The target is a DivIVA domain repeat protein from Actinomycetaceae.

Target sequence: MGKDTFKRVGPFSHGYDVDEVDSFLEKSREAYSNEDGTIDENDVRSIGFTRTRRGYDTVAVDAALDRLEAAFIHLHRANVIAEEGEQAWLLRAYEAAKSLYPRLLRPRGERFADADGWGYRKQEVDALMGRLARYFDGEAELTSQDLRQALFPEAKNSAAYDESVVDVFIERAVTVLTSVE

Starting binder sequence: MSEEVKKKLFKFLKKVLESLEKTGESFESVFKKEFEKLDPETKEIVEEFVKNPGNFRKSLLIVMLQLHK

The two are predicted to dock like this:
Amino acid sequence: MGKDTFKRVGPFSHGYDVDEVDSFLEKSREAYSNEDGTIDENDVRSIGFTRTRRGYDTVAVDAALDRLEAAFIHLHRANVIAEEGEQAWLLRAYEAAKSLYPRLLRPRGERFADADGWGYRKQEVDALMGRLARYFDGEAELTSQDLRQALFPEAKNSAAYDESVVDVFIERAVTVLTSVE
Amino acid sequence: MSEEVKKKLFKFLKKVLESLEKTGESFESVFKKEFEKLDPETKEIVEEFVKNPGNFRKSLLIVMLQLHK
Repeated sequence: MGKDTFKRVGPFSHGYDVDEVDSFLEKSREAYSNEDGTIDENDVRSIGFTRTRRGYDTVAVDAALDRLEAAFIHLHRANVIAEEGEQAWLLRAYEAAKSLYPRLLRPRGERFADADGWGYRKQEVDALMGRLARYFDGEAELTSQDLRQALFPEAKNSAAYDESVVDVFIERAVTVLTSVE
Repeated sequence: MSEEVKKKLFKFLKKVLESLEKTGESFESVFKKEFEKLDPETKEIVEEFVKNPGNFRKSLLIVMLQLHK
């Protein structure tokens, strides 16, 4: 049995399926090295793994996937710049950033759909959105990692935003910040 | 970075972006032309700034967003 790539969880806990994670990372390494387009940053972002007893620690795997996604974004950037020039990448980043503005410009408490049940407490989501808006104005520092690591307290119904809508928006913002990092 | 340095950098990046839109030349060509017009002090600021490609790309994005608000 080969050496584990990540820490394993205990026998009463569930982690990510070891074979699925190792297979995906191997395929990703090959796709990155060969630049064959079989895996890209969207595949990394969307990948899901079966949960199994004694699987890989999910926090460790998720951190590795975040770094892998950033690596594919940067590879894509290098290829666009080589083929189409720096201006082409800048325009893509600009349009992606601009697409975030309709949501960012909404008043506090109104940026996302209300939760139906449990969701992310509006105050903390809005604080992060305000920081993101100031980042685009050149008035605050923010990194893609800051966005990925954001944690929001739980709240219910109209005190909370819908988690899935917030998560999708944050992933878009992560991609934008990563693209200029 | 002082406010004076930020203003000089912003002004330079603004001219580069405006010239790109006007002329349709390559980014490298426009950058070089605008860079050569700068006084020595501002050239040093720009040279130091471009050593970090991430800072440079971020600033270009921010300037572009402000030009088209």

All structures and binding outcomes here are predictions from computer modelling, not measurements.

## Round 1: position 66

Given p.Gln66Asn, the variant is expected to bind better than the starting design, which serves as the first template. In the binder's fourth helix, Gln66 hydrogen-bonds to the backbone of target Asp137. Asparagine, one carbon shorter, bonds to the backbone of target Phe136 instead, and may simply fit this spot better. Binder Lys6 also gains a hydrogen bond to the backbone of target Gly138, while binder His68 leaves target Tyr94. The variant becomes the template.

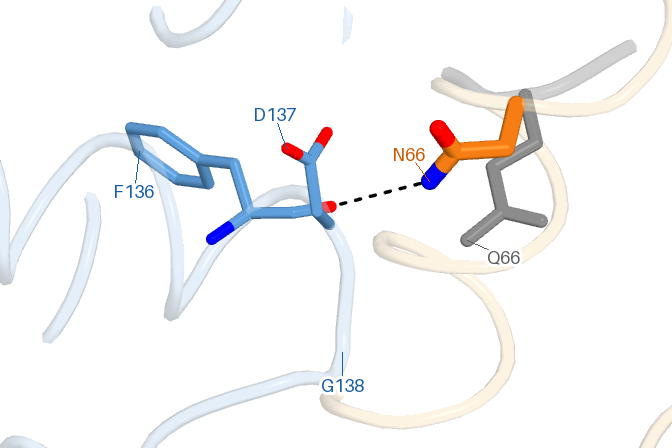
p.Gln66Asn near target Phe136, Asp137 and Gly138, with the old side chain in gray, the new one in orange and target residues in blue. Dashes in these pictures mark polar contacts in a single prediction; a bond that most other predictions lack is treated as absent in the text.

## Round 2: positions 6, 57 and 62

With p.Lys6Thr/p.Arg57Tyr/p.Ile62Phe, predicted binding goes down sharply. Binder Thr6 loses the bond to target Gly138. Tyrosine at 57 removes a positive charge close to target Arg77, but gives up a salt bridge to target Glu86, and binder Lys58 loses its bridge to target Glu141. Tyr57 and Phe62 both touch more of the target, yet this apparently cannot repay the lost polar contacts. The template is unchanged.

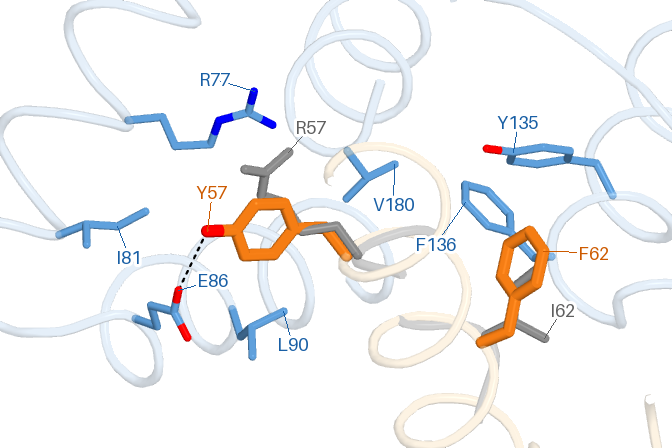
p.Arg57Tyr/p.Ile62Phe with target Arg77, Ile81, Glu86, Leu90, Tyr135, Phe136 and Val180.

## Round 3: positions 20 and 65

The entry for p.Leu20Ala/p.Leu65Tyr is a large predicted regression from the template. In the binder's first helix, alanine only grazes target Gln87, where Leu20 rested. In the fourth, Leu65 sits among target Tyr94, Ala97, Lys98, Tyr101 and Phe136, and tyrosine loses Tyr94 and Lys98. A rigid ring may suit this largely nonpolar patch poorly, though either substitution could be responsible. Neither is kept.

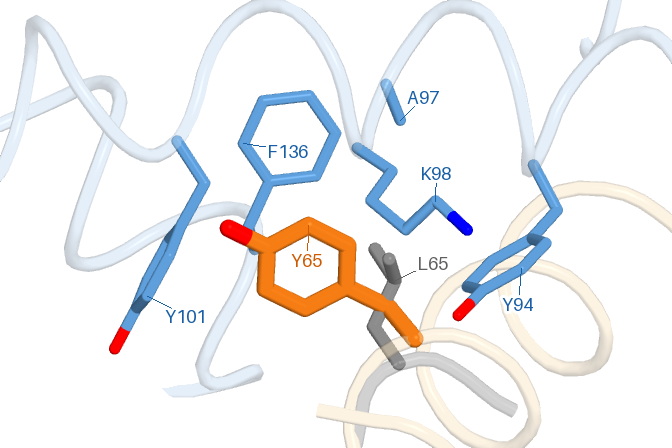
p.Leu65Tyr with target Tyr94, Ala97, Lys98, Tyr101 and Phe136.

## Round 4: positions 1, 58 and 65

With p.Met1Ile/p.Lys58Thr/p.Leu65Ala, affinity will probably decrease greatly. The model cannot place this binder reliably, so only the old contacts offer clues. Binder Met1 has no lasting contact to lose. Threonine cannot reproduce the salt bridge from binder Lys58 to target Glu141, and alanine would leave much of the space around position 65 empty. The template stays.

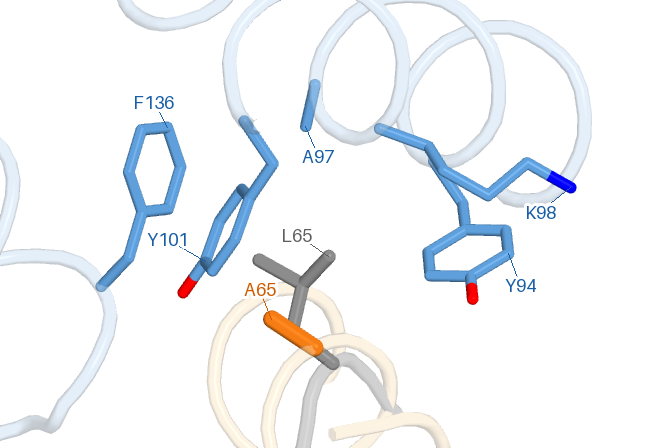
p.Leu65Ala with target Tyr94, Ala97, Lys98, Tyr101 and Phe136.

## Round 5: position 20

Per the model, binding after p.Leu20Phe moves neither up nor down to any clear degree. Binder Leu20 lies against target Gln87, whereas phenylalanine makes no persistent contact. That contact therefore seems dispensable, at least while position 20 remains large and hydrophobic. The template retains leucine.

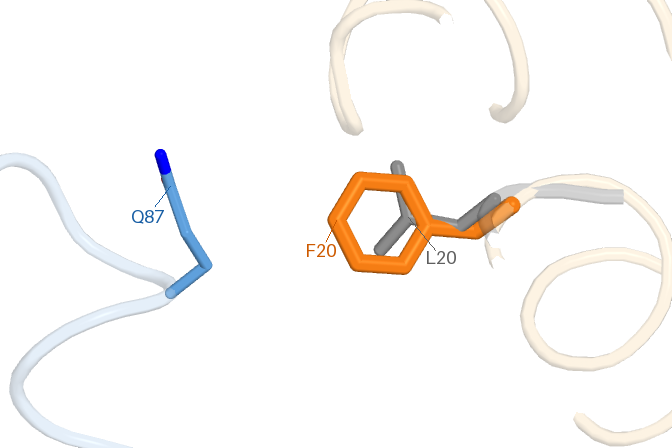
p.Leu20Phe beside target Gln87.

## Round 6: positions 20, 65 and 69

The model says p.Leu20Ala/p.Leu65Phe/p.Lys69Asp greatly weakens the interface, and it finds no dependable binding arrangement. The binder's last residue, Lys69, forms a salt bridge with target Asp137, which aspartate would be expected to repel. The variant also shrinks position 20 and again puts a ring in place of Leu65. These effects cannot be separated, and all are discarded.

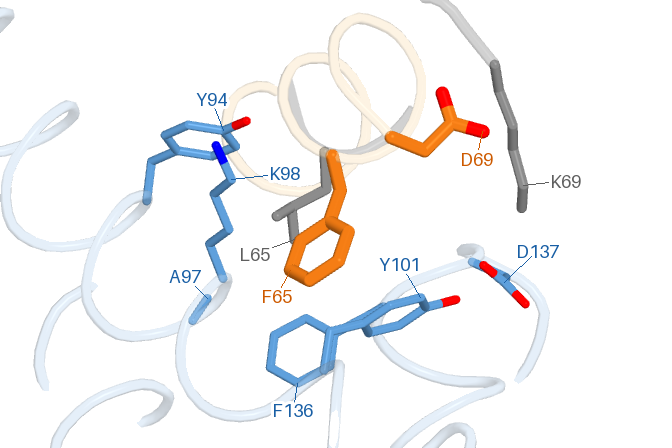
p.Leu65Phe/p.Lys69Asp with target Tyr94, Ala97, Lys98, Tyr101, Phe136 and Asp137.

## Round 7: positions 49 and 60

Given p.Phe49Leu/p.Leu60Gln, the variant is expected to surpass the template in binding. Position 49, in the binder's third helix, stays clear of the target with either residue. At 60, glutamine preserves leucine's contact with target Leu90, while its amide adds a hydrogen bond to target Gln87. Binder Arg57 also gains contact with Leu90 and a bond to the backbone of target Val180. Gln60 offers the more visible explanation, but is not tested alone. Both substitutions enter the template.

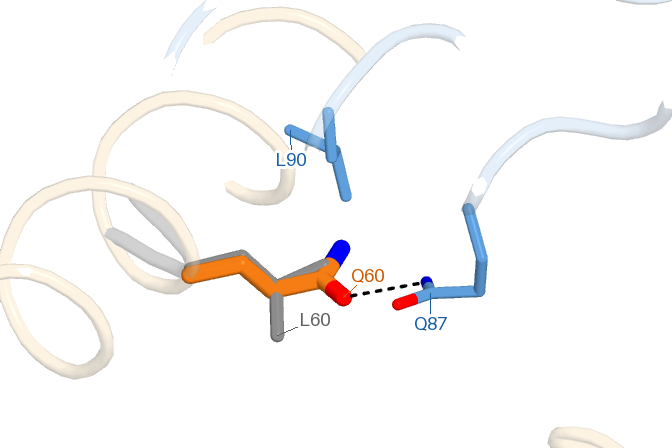
p.Leu60Gln with target Gln87 and Leu90.

## Round 8: position 64

What happens with p.Met64Glu is that predicted binding drops steeply. Binder Met64 spans target Leu90 and Tyr94, and glutamate holds only Tyr94. Binder Arg57 and Gln60 also lose the contacts gained in round 7. A carboxylate is costly to shield from water, which probably makes it a poor match for this hydrophobic surface. Methionine stays.

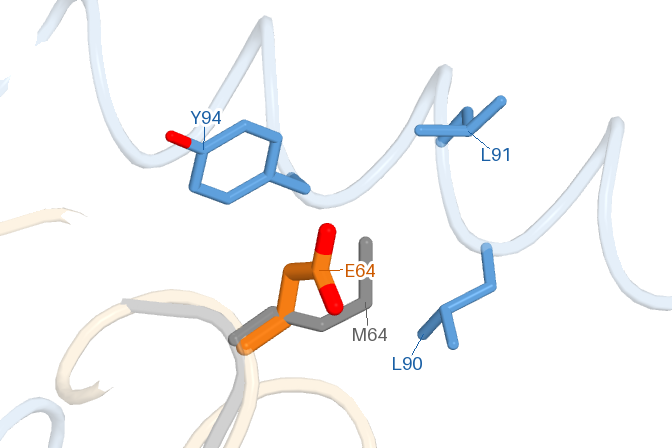
p.Met64Glu with target Leu90, Leu91 and Tyr94.

## Round 9: position 19

For p.Ser19Arg, the prediction is a regression from the template. Neither residue at this first-helix position holds a contact with the target. Elsewhere, binder Arg57 meets target Glu86 but loses its bond to target Val180, and binder Gln60 loses its bond to target Gln87. The contacts do not explain how the effect travels from position 19. Serine is retained.

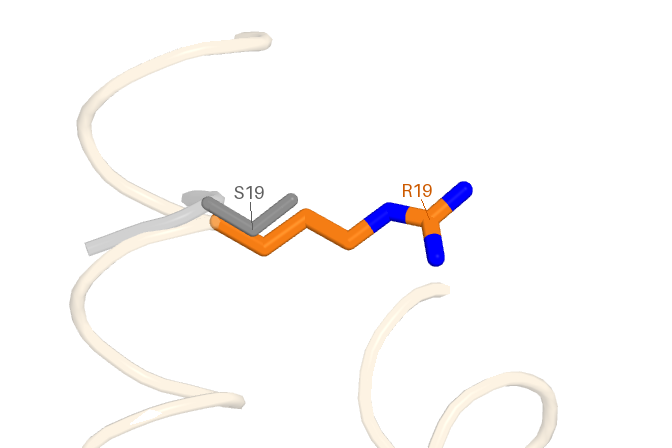
p.Ser19Arg, with no target residue near enough to draw.

## Round 10: positions 19 and 56

In the event of p.Ser19Arg/p.Phe56Tyr, affinity will probably fall a long way, and the model settles on no trustworthy complex. Neither binder position engages the target in the template. Arg19 alone costs less, which suggests that the added hydroxyl at 56 does further harm, perhaps within the binder's own fold. The template is unchanged.

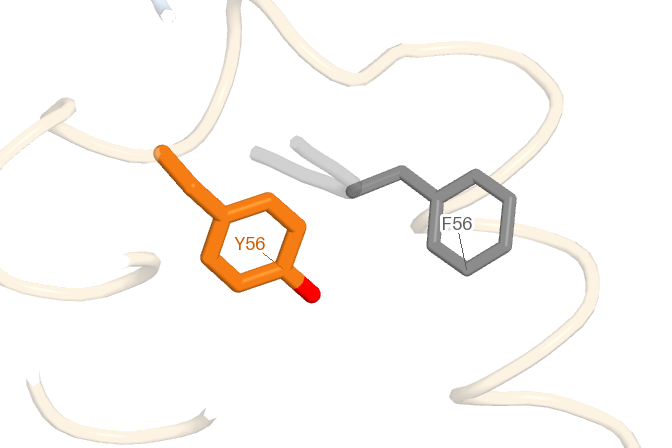
p.Phe56Tyr, with the variant laid onto the template's pose and no target residue near enough to draw.

## Round 11: positions 17, 54 and 62

Per the model, binding after p.Leu17Lys/p.Gly54Lys/p.Ile62Leu moves far downward. Lys17 loses the faint contact of binder Leu17 with target Gln87. Lys54 reaches target Glu181 without forming a salt bridge, and Leu62 adds target Phe136 to its contact with Gly138. Binder His68 gains a hydrogen bond to target Tyr94, but binder Asn66 loses its bond to Phe136 and binder Phe27 leaves Gln87. Those losses may outweigh the gains, though no single cause stands out. Nothing is carried forward.

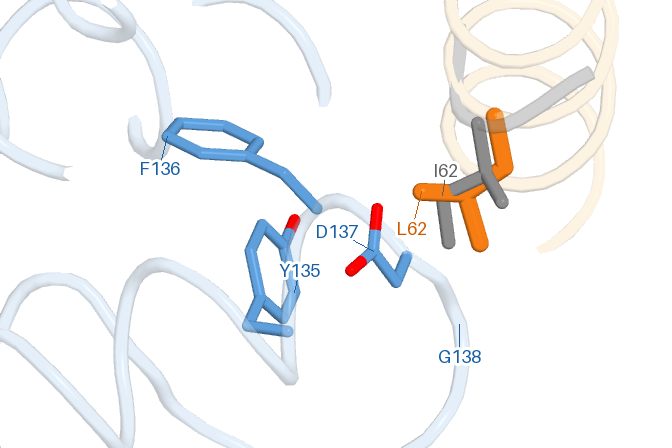
p.Ile62Leu with target Tyr135, Phe136, Asp137 and Gly138.

## Round 12: positions 27, 64 and 65

The model says p.Phe27Ser/p.Met64Leu/p.Leu65Phe severely weakens the interface, leaving the binder's placement uncertain. Serine removes the second-helix ring that leans on target Gln87. Binder positions 64 and 65 stay hydrophobic but change shape where both meet target Tyr94. Shape may matter as much as hydrophobicity here, although the loss of Phe27 could also account for the result. The template stands.

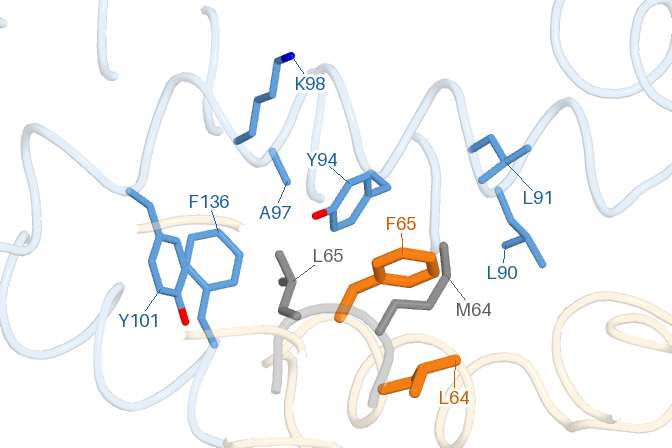
p.Met64Leu/p.Leu65Phe with target Leu90, Leu91, Tyr94, Ala97, Lys98, Tyr101 and Phe136.

## Round 13: positions 17, 29 and 55

Given p.Leu17Tyr/p.Ser29Glu/p.Asn55Glu, the variant is expected to bind better than the template. Binder Leu17 only brushes target Gln87, while the longer tyrosine hydrogen-bonds to it. Positions 29 and 55, in the binder's second and fourth helices, have no regular target partner before or after. The new bond is a plausible source of the gain, though the glutamates could help indirectly. All three substitutions join the template.

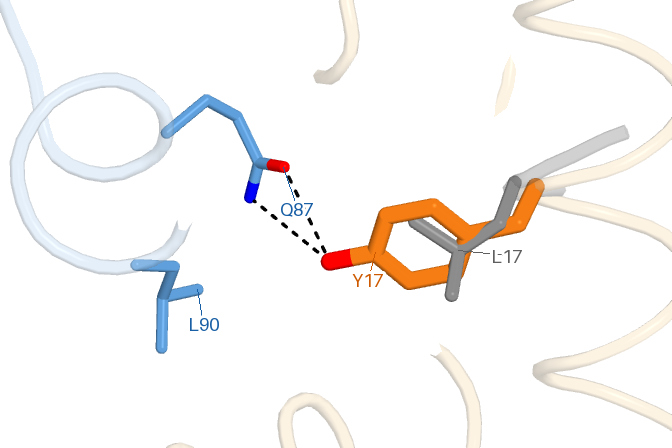
p.Leu17Tyr with target Gln87 and Leu90.

## Round 14: positions 17 and 69

With p.Tyr17Phe/p.Lys69Arg, computed binding goes down markedly, and the binder sits differently on the target. Phenylalanine lacks the hydroxyl of binder Tyr17 and loses the bond to target Gln87. Arg69 remains positive, but lies against target Tyr101 instead of bridging to Asp137. Losing polar anchors at separate sites may let the binder slip. Neither substitution is kept.

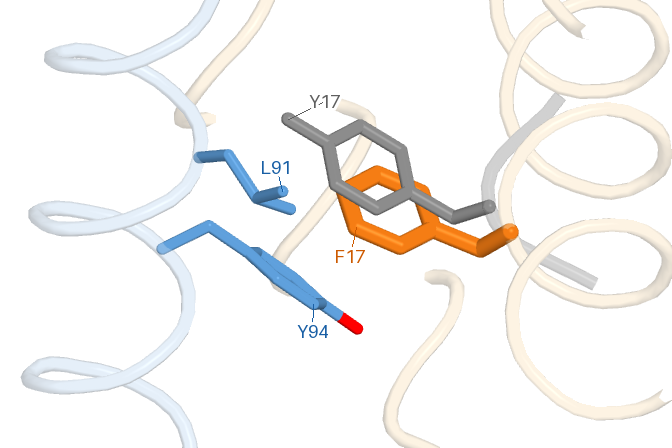
p.Tyr17Phe near target Leu91 and Tyr94, with the old binder laid onto the new pose.

## Round 15: positions 17, 60 and 62

The entry for p.Tyr17Ile/p.Gln60Glu/p.Ile62Val is a major predicted regression. Binder Ile17 cannot bond to target Gln87. Glu60 keeps its contacts with target Gln87 and Leu90, although it brings a charge beside the leucine, and Val62 adds contact with target Phe136. Binder Arg57 trades its backbone bond to target Val180 for a salt bridge to target Glu86. The result fits a role for Tyr17 without isolating it. The template stays.

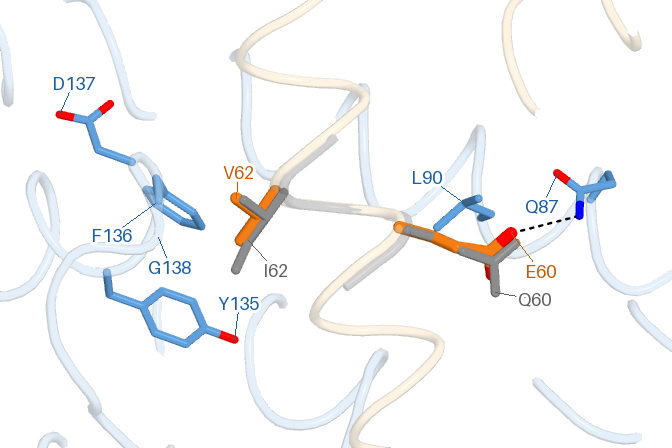
p.Gln60Glu/p.Ile62Val with target Gln87, Leu90, Tyr135, Phe136, Asp137 and Gly138.

## Round 16: position 17

With p.Tyr17Glu alone, affinity will probably decrease sharply. Glutamate can accept hydrogen bonds, yet it fails to engage target Gln87. The binder changes position, and its Arg57 loses the backbone bond to target Val180. This is direct evidence that position 17 matters, and suggests that polarity is not enough without tyrosine's reach and uncharged ring. Tyrosine remains.

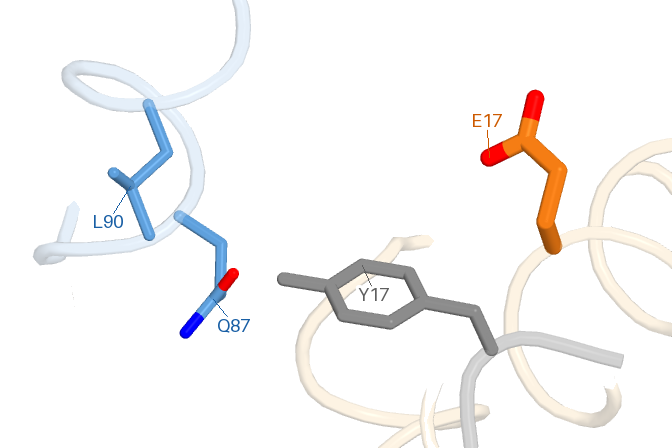
p.Tyr17Glu with target Gln87 and Leu90.

## Round 17: positions 17, 57 and 58

Per the model, binding after p.Tyr17Phe/p.Arg57Tyr/p.Lys58Trp moves downward. Binder Phe17 touches target Leu90 but makes no bond to Gln87. Tyr57 lies along target Arg77, Ile81, Glu86 and Val180, without arginine's backbone bonds to Val180 and Glu181. Trp58 hydrogen-bonds to target Tyr135 but forfeits the salt bridge to Glu141. As in round 2, added aromatic contact does not seem to replace the lost polar interactions. The template is retained.

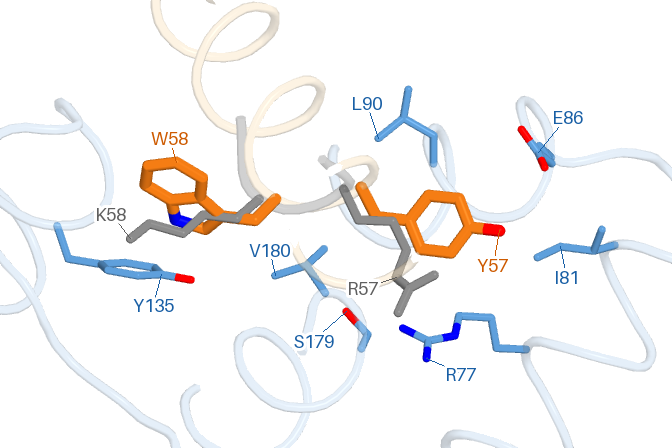
p.Arg57Tyr/p.Lys58Trp with target Arg77, Ile81, Glu86, Leu90, Tyr135, Ser179 and Val180.

## The final design

The best design is the round 13 template, which carries p.Leu17Tyr/p.Ser29Glu/p.Phe49Leu/p.Asn55Glu/p.Leu60Gln/p.Gln66Asn. It is predicted to bind far better than the start, with a confidently modelled interface.

Final binder sequence: MSEEVKKKLFKFLKKVYESLEKTGESFEEVFKKEFEKLDPETKEIVEELVKNPGEFRKSQLIVMLNLHK

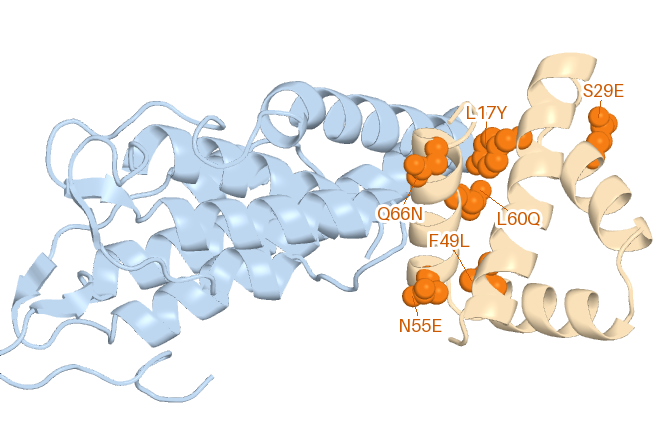
The final complex, with the target in pale blue, the binder in pale orange and side chains that differ from the start as orange spheres.

## What the target wants

The predictions favor a hydrophobic, non-aromatic center on the binder's fourth helix. Leu61, Met64 and Leu65 all meet target Tyr94 and cover the surface around it, including Leu90, Ala93, Ala97, Tyr101, Phe136 and Val180. Binder Ile62 rests against target Gly138.

Around that center they favor well-placed polar groups. Binder Tyr17 and Gln60 hydrogen-bond to target Gln87, which binder Phe27 also touches. Binder Asn66 bonds to the target backbone at Phe136, and binder Arg57 does so at Val180 and Glu181 despite the nearby positive charge of target Arg77. Binder Lys58 and Lys69 pair with target Glu141 and Asp137, respectively.

The clearest things to avoid, each tested alone, are glutamate at binder position 17 or 64 and arginine at 19. Every variant that replaces Tyr17, Arg57, Lys58, Ile62, Leu65 or Lys69 also has lower predicted binding, though most of that evidence comes from combined substitutions. Overall, the predictions favor keeping the shape of the hydrophobic center and the polar bonds around it over adding bulk.